# Substitutions in a minibinder against an AlpA family regulator

The target is an AlpA family transcriptional regulator from Hyphomicrobiales, or possibly one domain of it.

Target sequence: MPRTSGRIETISWVPRGLCKEEAAYYIGVGTTKFDELVADRRMPRGKKIDGRIVWDRVQLDMAFSDLAEAGENAIDAALRKAG

Starting minibinder, 94 residues: SNEFEKIVEAVKKAAGKSKNKDVKKIGEIAEKFYELYELKKAGKISDEELYEKSIKLTGEAIDIVKKAAKGPPKDLKEAMKLKKQIVKLSKLFQ

Computed backbone of the complex, before any changes:
């Protein structure tokens, strides 16, 4: 809703649908890296809306949470994902 | 002249010299990118469909690198080098 640089109204929600540039920024990478993450299935493919591709922020959050943590081995990863 | 076409031809040539069947498949991926490029020029593919197909092809190249990582270091090096060029092709569609 309020995307203007001047003023954010008192709305406490964030956009659910993100374009590629926004999705890449949201997870902290450039668009080239984001495309690679999508290509190797570490990030979702996105949703089709009338010839546009839009990423669901909730799906990005879930995919981000499943990414390997620095220094993590397979056992630690399995325990984290099970909890 | 045309950076896209130069990359496609370079990948096809380098992949064609390899005796590794999986590395050769990266040359086929480059040919499929060229087909997408021709469809884009002709206005016969939407931006959404172009993105979906280019991402799928890029994923195939990544899968080849993953497989090559289990084999000889020479083949892995070839696959990684060619995969970087495939990523460049995908980026040029943007």
């Amino acid at each position: 809703m309020p995307r203007t640089s001047g003023r954010i109204e008192t709305i406490s929600w964030v956009p659910r649908g993100l374009c590629k540039e926004e999705a890449a920024y949201y997870i902290g990478v450039g668009t080239t890296k984001f495309d690679e993450l999508v290509a190797d299935r570490r990030m979702p493919r996105g949703k089709k809306i009338d010839g546009r591709i839009v990423w669901d922020r909730v799906q990005l959050d879930m995919a981000f949470s499943d990414l390997a943590e620095a220094g993590e081995n397979a056992i630690d990863a399995a325990l984290r994902k099970a909890g | 002249s045309n950076e896209f076409e130069k990359i496609v031809e370079a990948v096809k040539k380098a992949a064609g010299k390899s005796k590794n069947k999986d590395v050769k498949k990266i040359g086929e991926i480059a040919e499929k990118f060229y087909e997408l490029y021709e469809l884009k020029k002709a206005g016969k593919i939407s931006d959404e469909e172009l993105y979906e197909k280019s991402i799928k092809l890029t994923g195939e190249a990544i899968d080849i690198v993953k497989k090559a990582a289990k084999g000889p270091p020479k083949d892995l090096k070839e696959a990684m080098k060619l995969k970087k060029q495939i990523v460049k092709l995908s980026k040029l569609f943007q």

The site on the target comprises helix residues K20, T32, F34, D35, E36, V38, A39 and D40, strand residues K48, R52 and I53, and loop residues R41, R45, G51 and W55. The binder meets it mainly through helix 3. All structures and binding effects here come from computation, not from measurement.

## Round 1: Y51W

Y51W, in helix 3 of the starting design, is predicted to impair binding. The tyrosine rests against target K20, D35, I53 and W55 and hydrogen-bonds to D35. The variant cannot be placed reliably, so poor fit of the larger ring is only a possible cause. The start remains the running best.

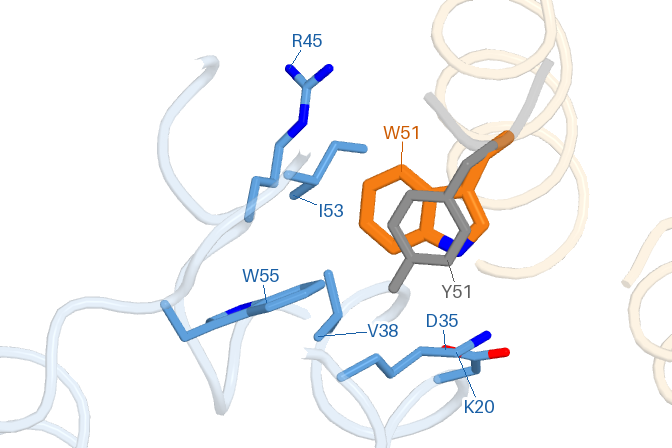
Y51W with the old side chain in gray, the new one in orange, and target K20, D35, V38, R45, I53 and W55 in blue. Each close-up shows one of several predicted models, with close polar atoms joined by dashes; the description keeps to bonds found in a majority of the models.

## Round 2: E48W/I55T

With E48W/I55T in helix 3, predicted affinity falls, and the pair is dropped. Binder E48 lies against target K48, G51 and I53, forming a salt bridge with K48, while binder I55 covers target D35, V38 and A39. The variant's binding geometry is uncertain, and either substitution could be responsible.

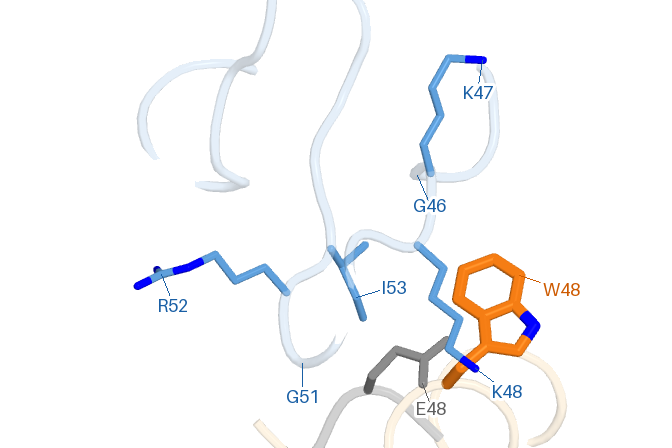
E48W beside target G46, K47, K48, G51, R52 and I53.

## Round 3: K56D

K56D, also in helix 3, makes the modelled interaction much stronger. The lysine has no stable partner, whereas the aspartate forms a salt bridge with target R45. Binder E52 also switches its salt bridge from target K48 to R45. Replacing a positive charge with a negative one near this arginine probably explains the gain. K56D becomes the running best.

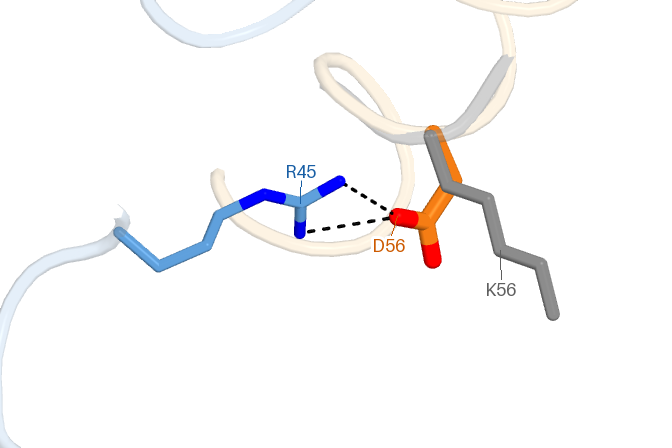
K56D beside target R45.

## Round 4: E5K/T58M

Predicted affinity rises with E5K/T58M, and both are carried forward. In helix 3, the threonine touches only target A39, but the longer methionine also reaches D35 and E36. Binder position 5, in helix 1, makes no lasting contact in either form. The added packing is the likelier cause, although neither substitution is tested alone.

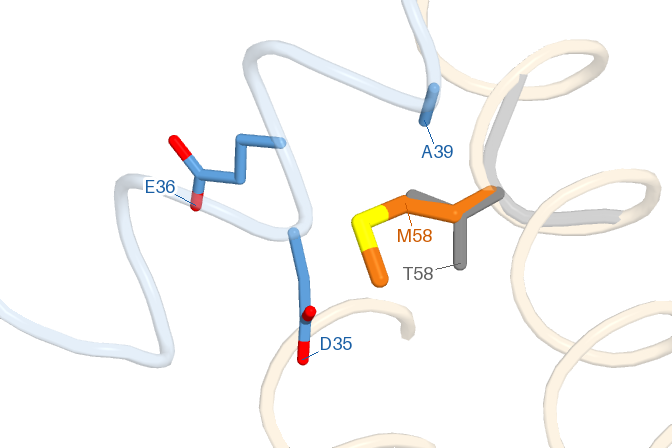
T58M with target D35, E36 and A39.

## Round 5: E52N/I55L

The helix 3 pair E52N/I55L leaves predicted affinity about level and is not kept. Asparagine gives up the salt bridge to target R45 and only grazes R45 and I53. Leucine retains the isoleucine's contacts with target D35, V38 and R45 but loses A39. Both changes may be tolerated, or their effects may cancel.

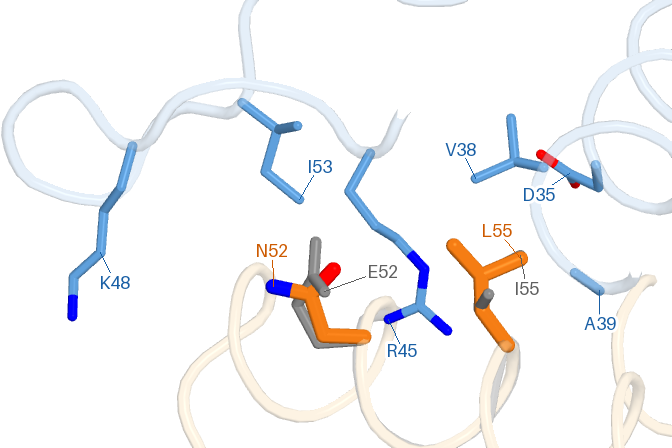
E52N/I55L with target D35, V38, A39, R45, K48 and I53.

## Round 6: F93L

F93L, in helix 4, is predicted to improve binding and joins the running best. Neither side chain is in steady contact with the target, so the contacts do not explain the gain.

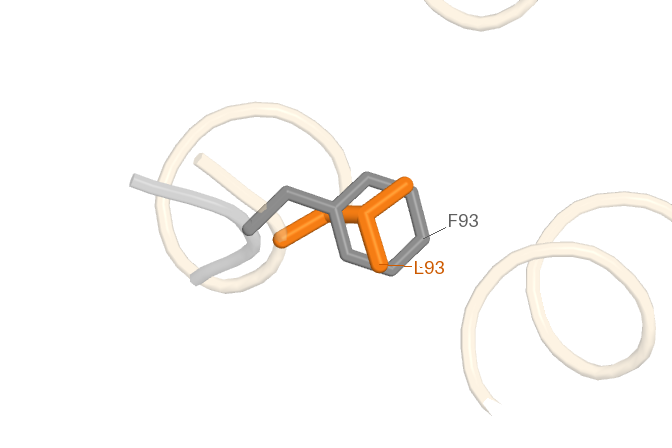
F93L, with no target residue near enough to draw.

## Round 7: E52W/K66W

The modelled interaction gets much weaker with E52W/K66W in helix 3, and neither is kept. Binder W52 lies against target R45, G46 and I53 but cannot replace the salt bridge, and binder I55 loses contact with R45. K66W removes a positive charge near target R41 and gains no partner. Disruption around R45 plausibly outweighs any relief from repulsion.

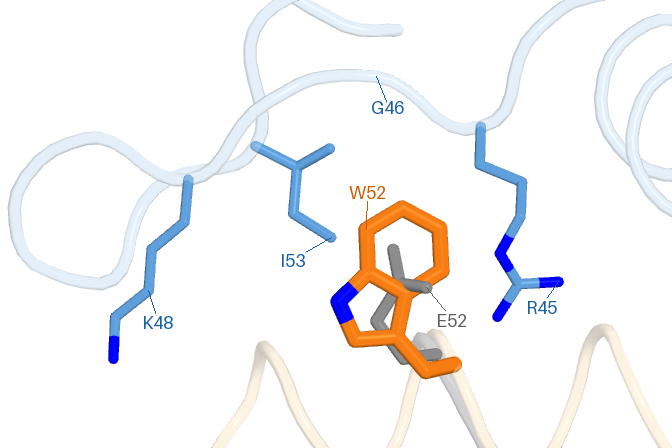
E52W among target R45, G46, K48 and I53.

## Round 8: I55F

Predicted affinity falls sharply with I55F, so isoleucine stays. The ring touches the same target residues, D35, V38, A39 and R45, but other contacts shift. Binder I62 gains target E36, and binder K91 hydrogen-bonds to target T32. Meanwhile binder E48 loses target I53, and binder Y51 loses both target K20 and its hydrogen bond to D35. The extra bulk seems to unseat the neighbouring part of helix 3.

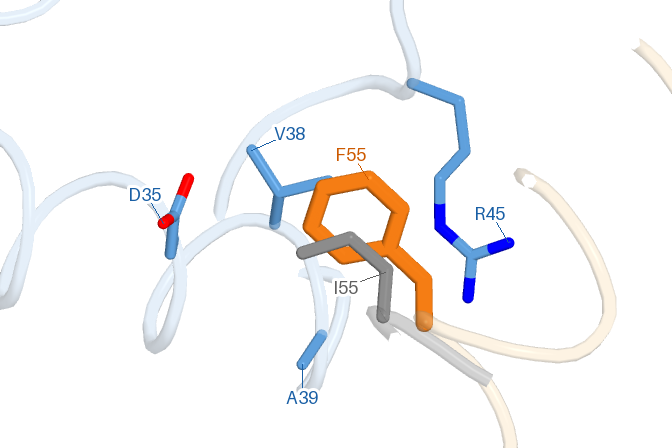
I55F against target D35, V38, A39 and R45.

## Round 9: I55E

I55E is predicted to impair binding severely and is discarded. No dependable model of the complex emerges. Presumably a carboxylate is costly to bury where isoleucine covers target V38 and A39, especially beside the acidic D35.

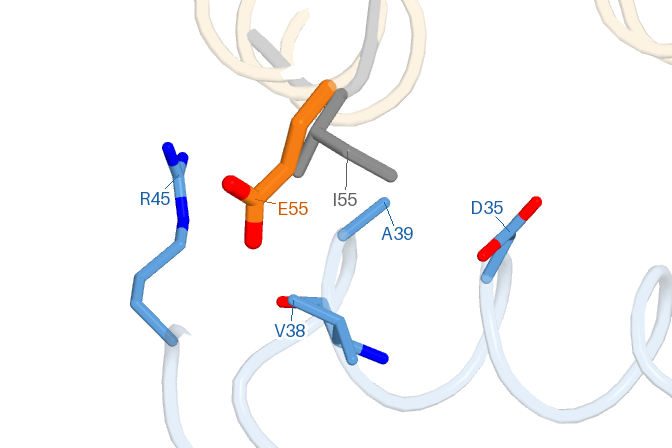
I55E, laid onto the earlier design's pose, with target D35, V38, A39 and R45.

## Round 10: D63S

With D63S in helix 3, the modelled interaction is essentially unchanged, and the running best keeps D63. Serine loses the salt bridge to target R41 and finds no replacement. That bridge appears to contribute little, perhaps because water competes for both charges.

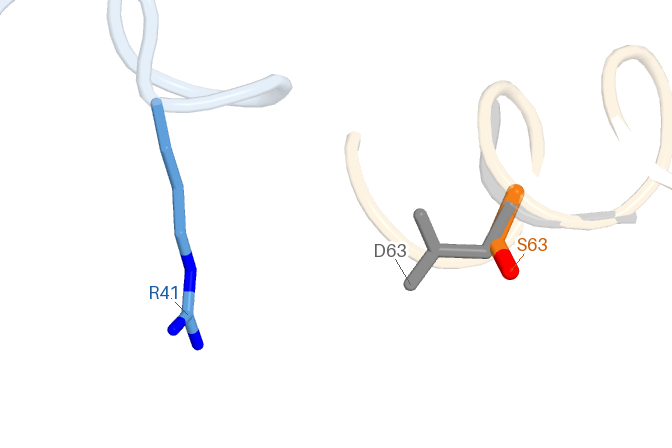
D63S beside target R41.

## Round 11: M58H

M58H makes the modelled interaction far weaker and is set aside. Histidine touches target E36 and A39 but misses D35. Binder E52 also loses target I53, and binder V87 loses target E36. A rigid, polar ring probably follows this surface less well than flexible methionine.

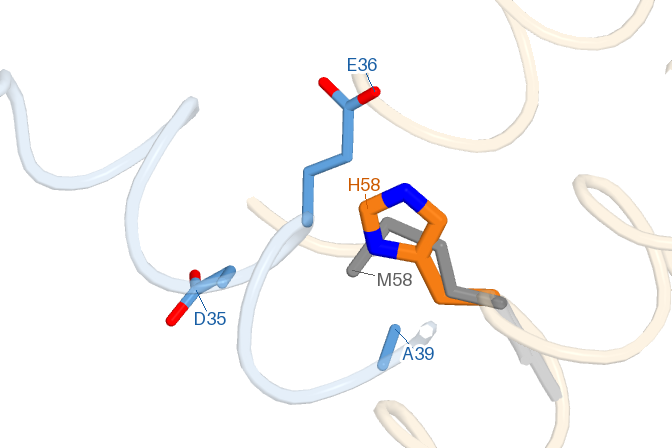
M58H with target D35, E36 and A39.

## Round 12: Y51F/K66N

Predicted affinity falls with Y51F/K66N, leaving the running best unchanged. Phenylalanine keeps target I53 and W55 but loses K20 and D35, including the hydrogen bond. Binder N66 has no steady partner. Binder E52 moves its salt bridge from target R45 back to K48 and leaves I53. The missing hydroxyl is a plausible cause, though the pair does not isolate it.

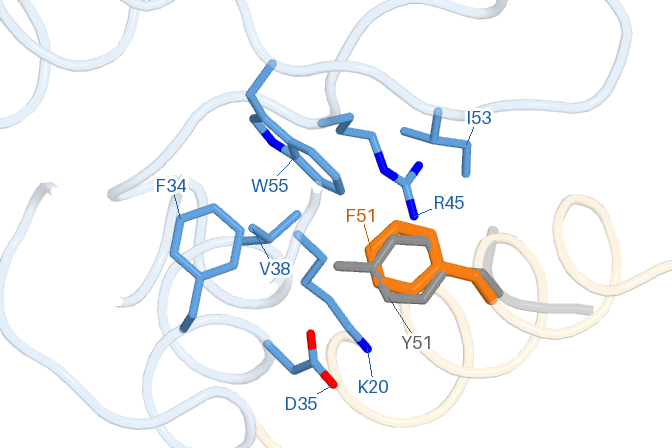
Y51F among target K20, F34, D35, V38, R45, I53 and W55.

## Round 13: M58N

M58N brings a large fall in predicted affinity, so methionine stays. The short, polar asparagine only brushes target A39, and binder V87 again loses target E36. Together with histidine, this suggests that the position needs nonpolar reach toward target D35.

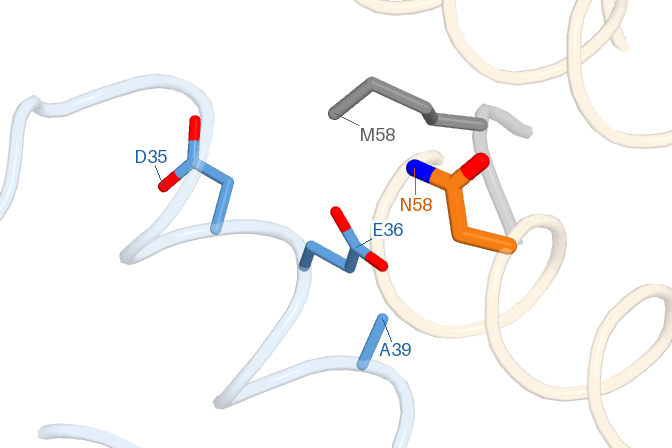
M58N with target D35, E36 and A39.

## Round 14: D56L/Q94M

D56L/Q94M is predicted to impair binding greatly and is not retained. Leucine scarcely meets target R45, and binder E52 loses its hold on target R45 and I53, so both salt bridges to the arginine disappear. At the binder's C-terminus, glutamine skims target K20, and methionine skims K20 and D35. The lost charge pairing is the likelier explanation.

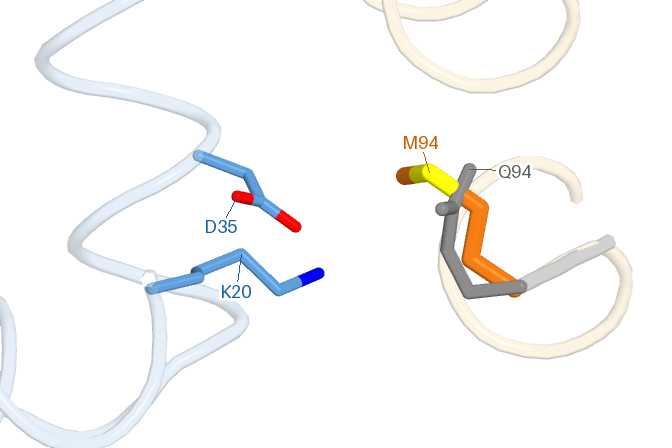
Q94M near target K20 and D35.

## Round 15: V87H

The modelled interaction gets weaker with V87H in helix 4, and valine is kept. Both side chains lie against target E36, so the contacts leave the loss unexplained.

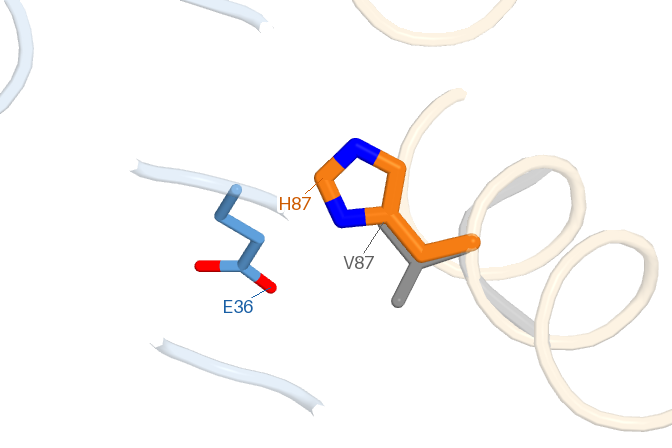
V87H beside target E36, with the old binder laid onto the new pose.

## Round 16: I55N

With I55N, predicted affinity falls steeply, and the substitution is dropped. Asparagine hydrogen-bonds to the backbone of target D35 and A39 and touches V38 and A39, but no longer reaches R45. Binder E52 loses its salt bridge to target R45 and its contact with I53. The new hydrogen bonds apparently cannot repay the lost packing and charge pairing.

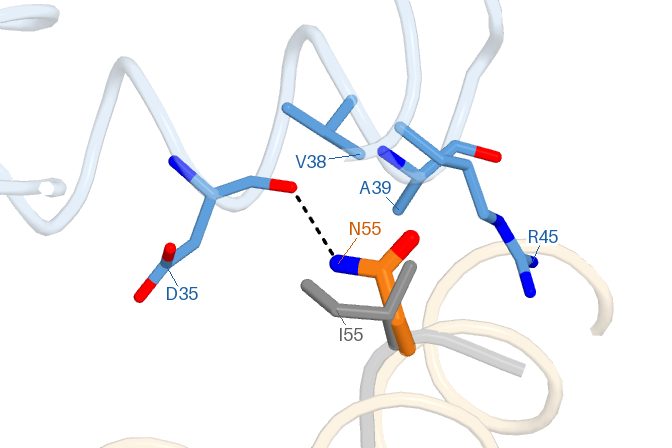
I55N against target D35, V38, A39 and R45.

## Overall best: E5K/K56D/T58M/F93L

The best design carries the substitutions from rounds 3, 4 and 6. Its predicted affinity is far above that of the start, and its interface is modelled with confidence.

Final sequence: SNEFKKIVEAVKKAAGKSKNKDVKKIGEIAEKFYELYELKKAGKISDEELYEKSIDLMGEAIDIVKKAAKGPPKDLKEAMKLKKQIVKLSKLLQ

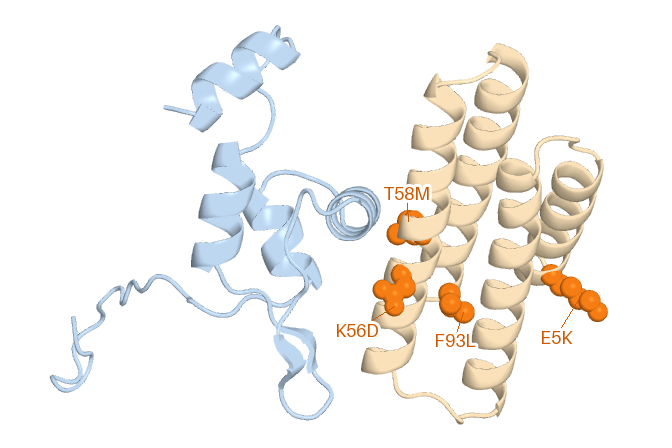
The final complex, with the target in pale blue, the binder in pale orange and side chains that differ from the start as orange spheres.

## What the predictions favor

The predictions favor a helix 3 that combines fitted packing with acidic side chains. Binder position 51 does best as tyrosine, which meets target I53 and W55 while hydrogen-bonding to D35. Position 55 suits a medium aliphatic residue over target V38 and A39: isoleucine, or possibly leucine. Position 58 favors methionine spanning target D35, E36 and A39.

Aspartate at binder position 56, facing target R45, is the best-supported charge. Binder E52 joins it but may be replaceable, and the bridge from binder D63 to target R41 looks dispensable. In helix 4, the predictions prefer V87 to histidine and L93 to phenylalanine, for reasons the contacts do not show.

The choices to avoid in the binder are aromatic, charged or polar residues at 55, short or rigid polar residues at 58, tryptophan at 51 and a positive charge at 56.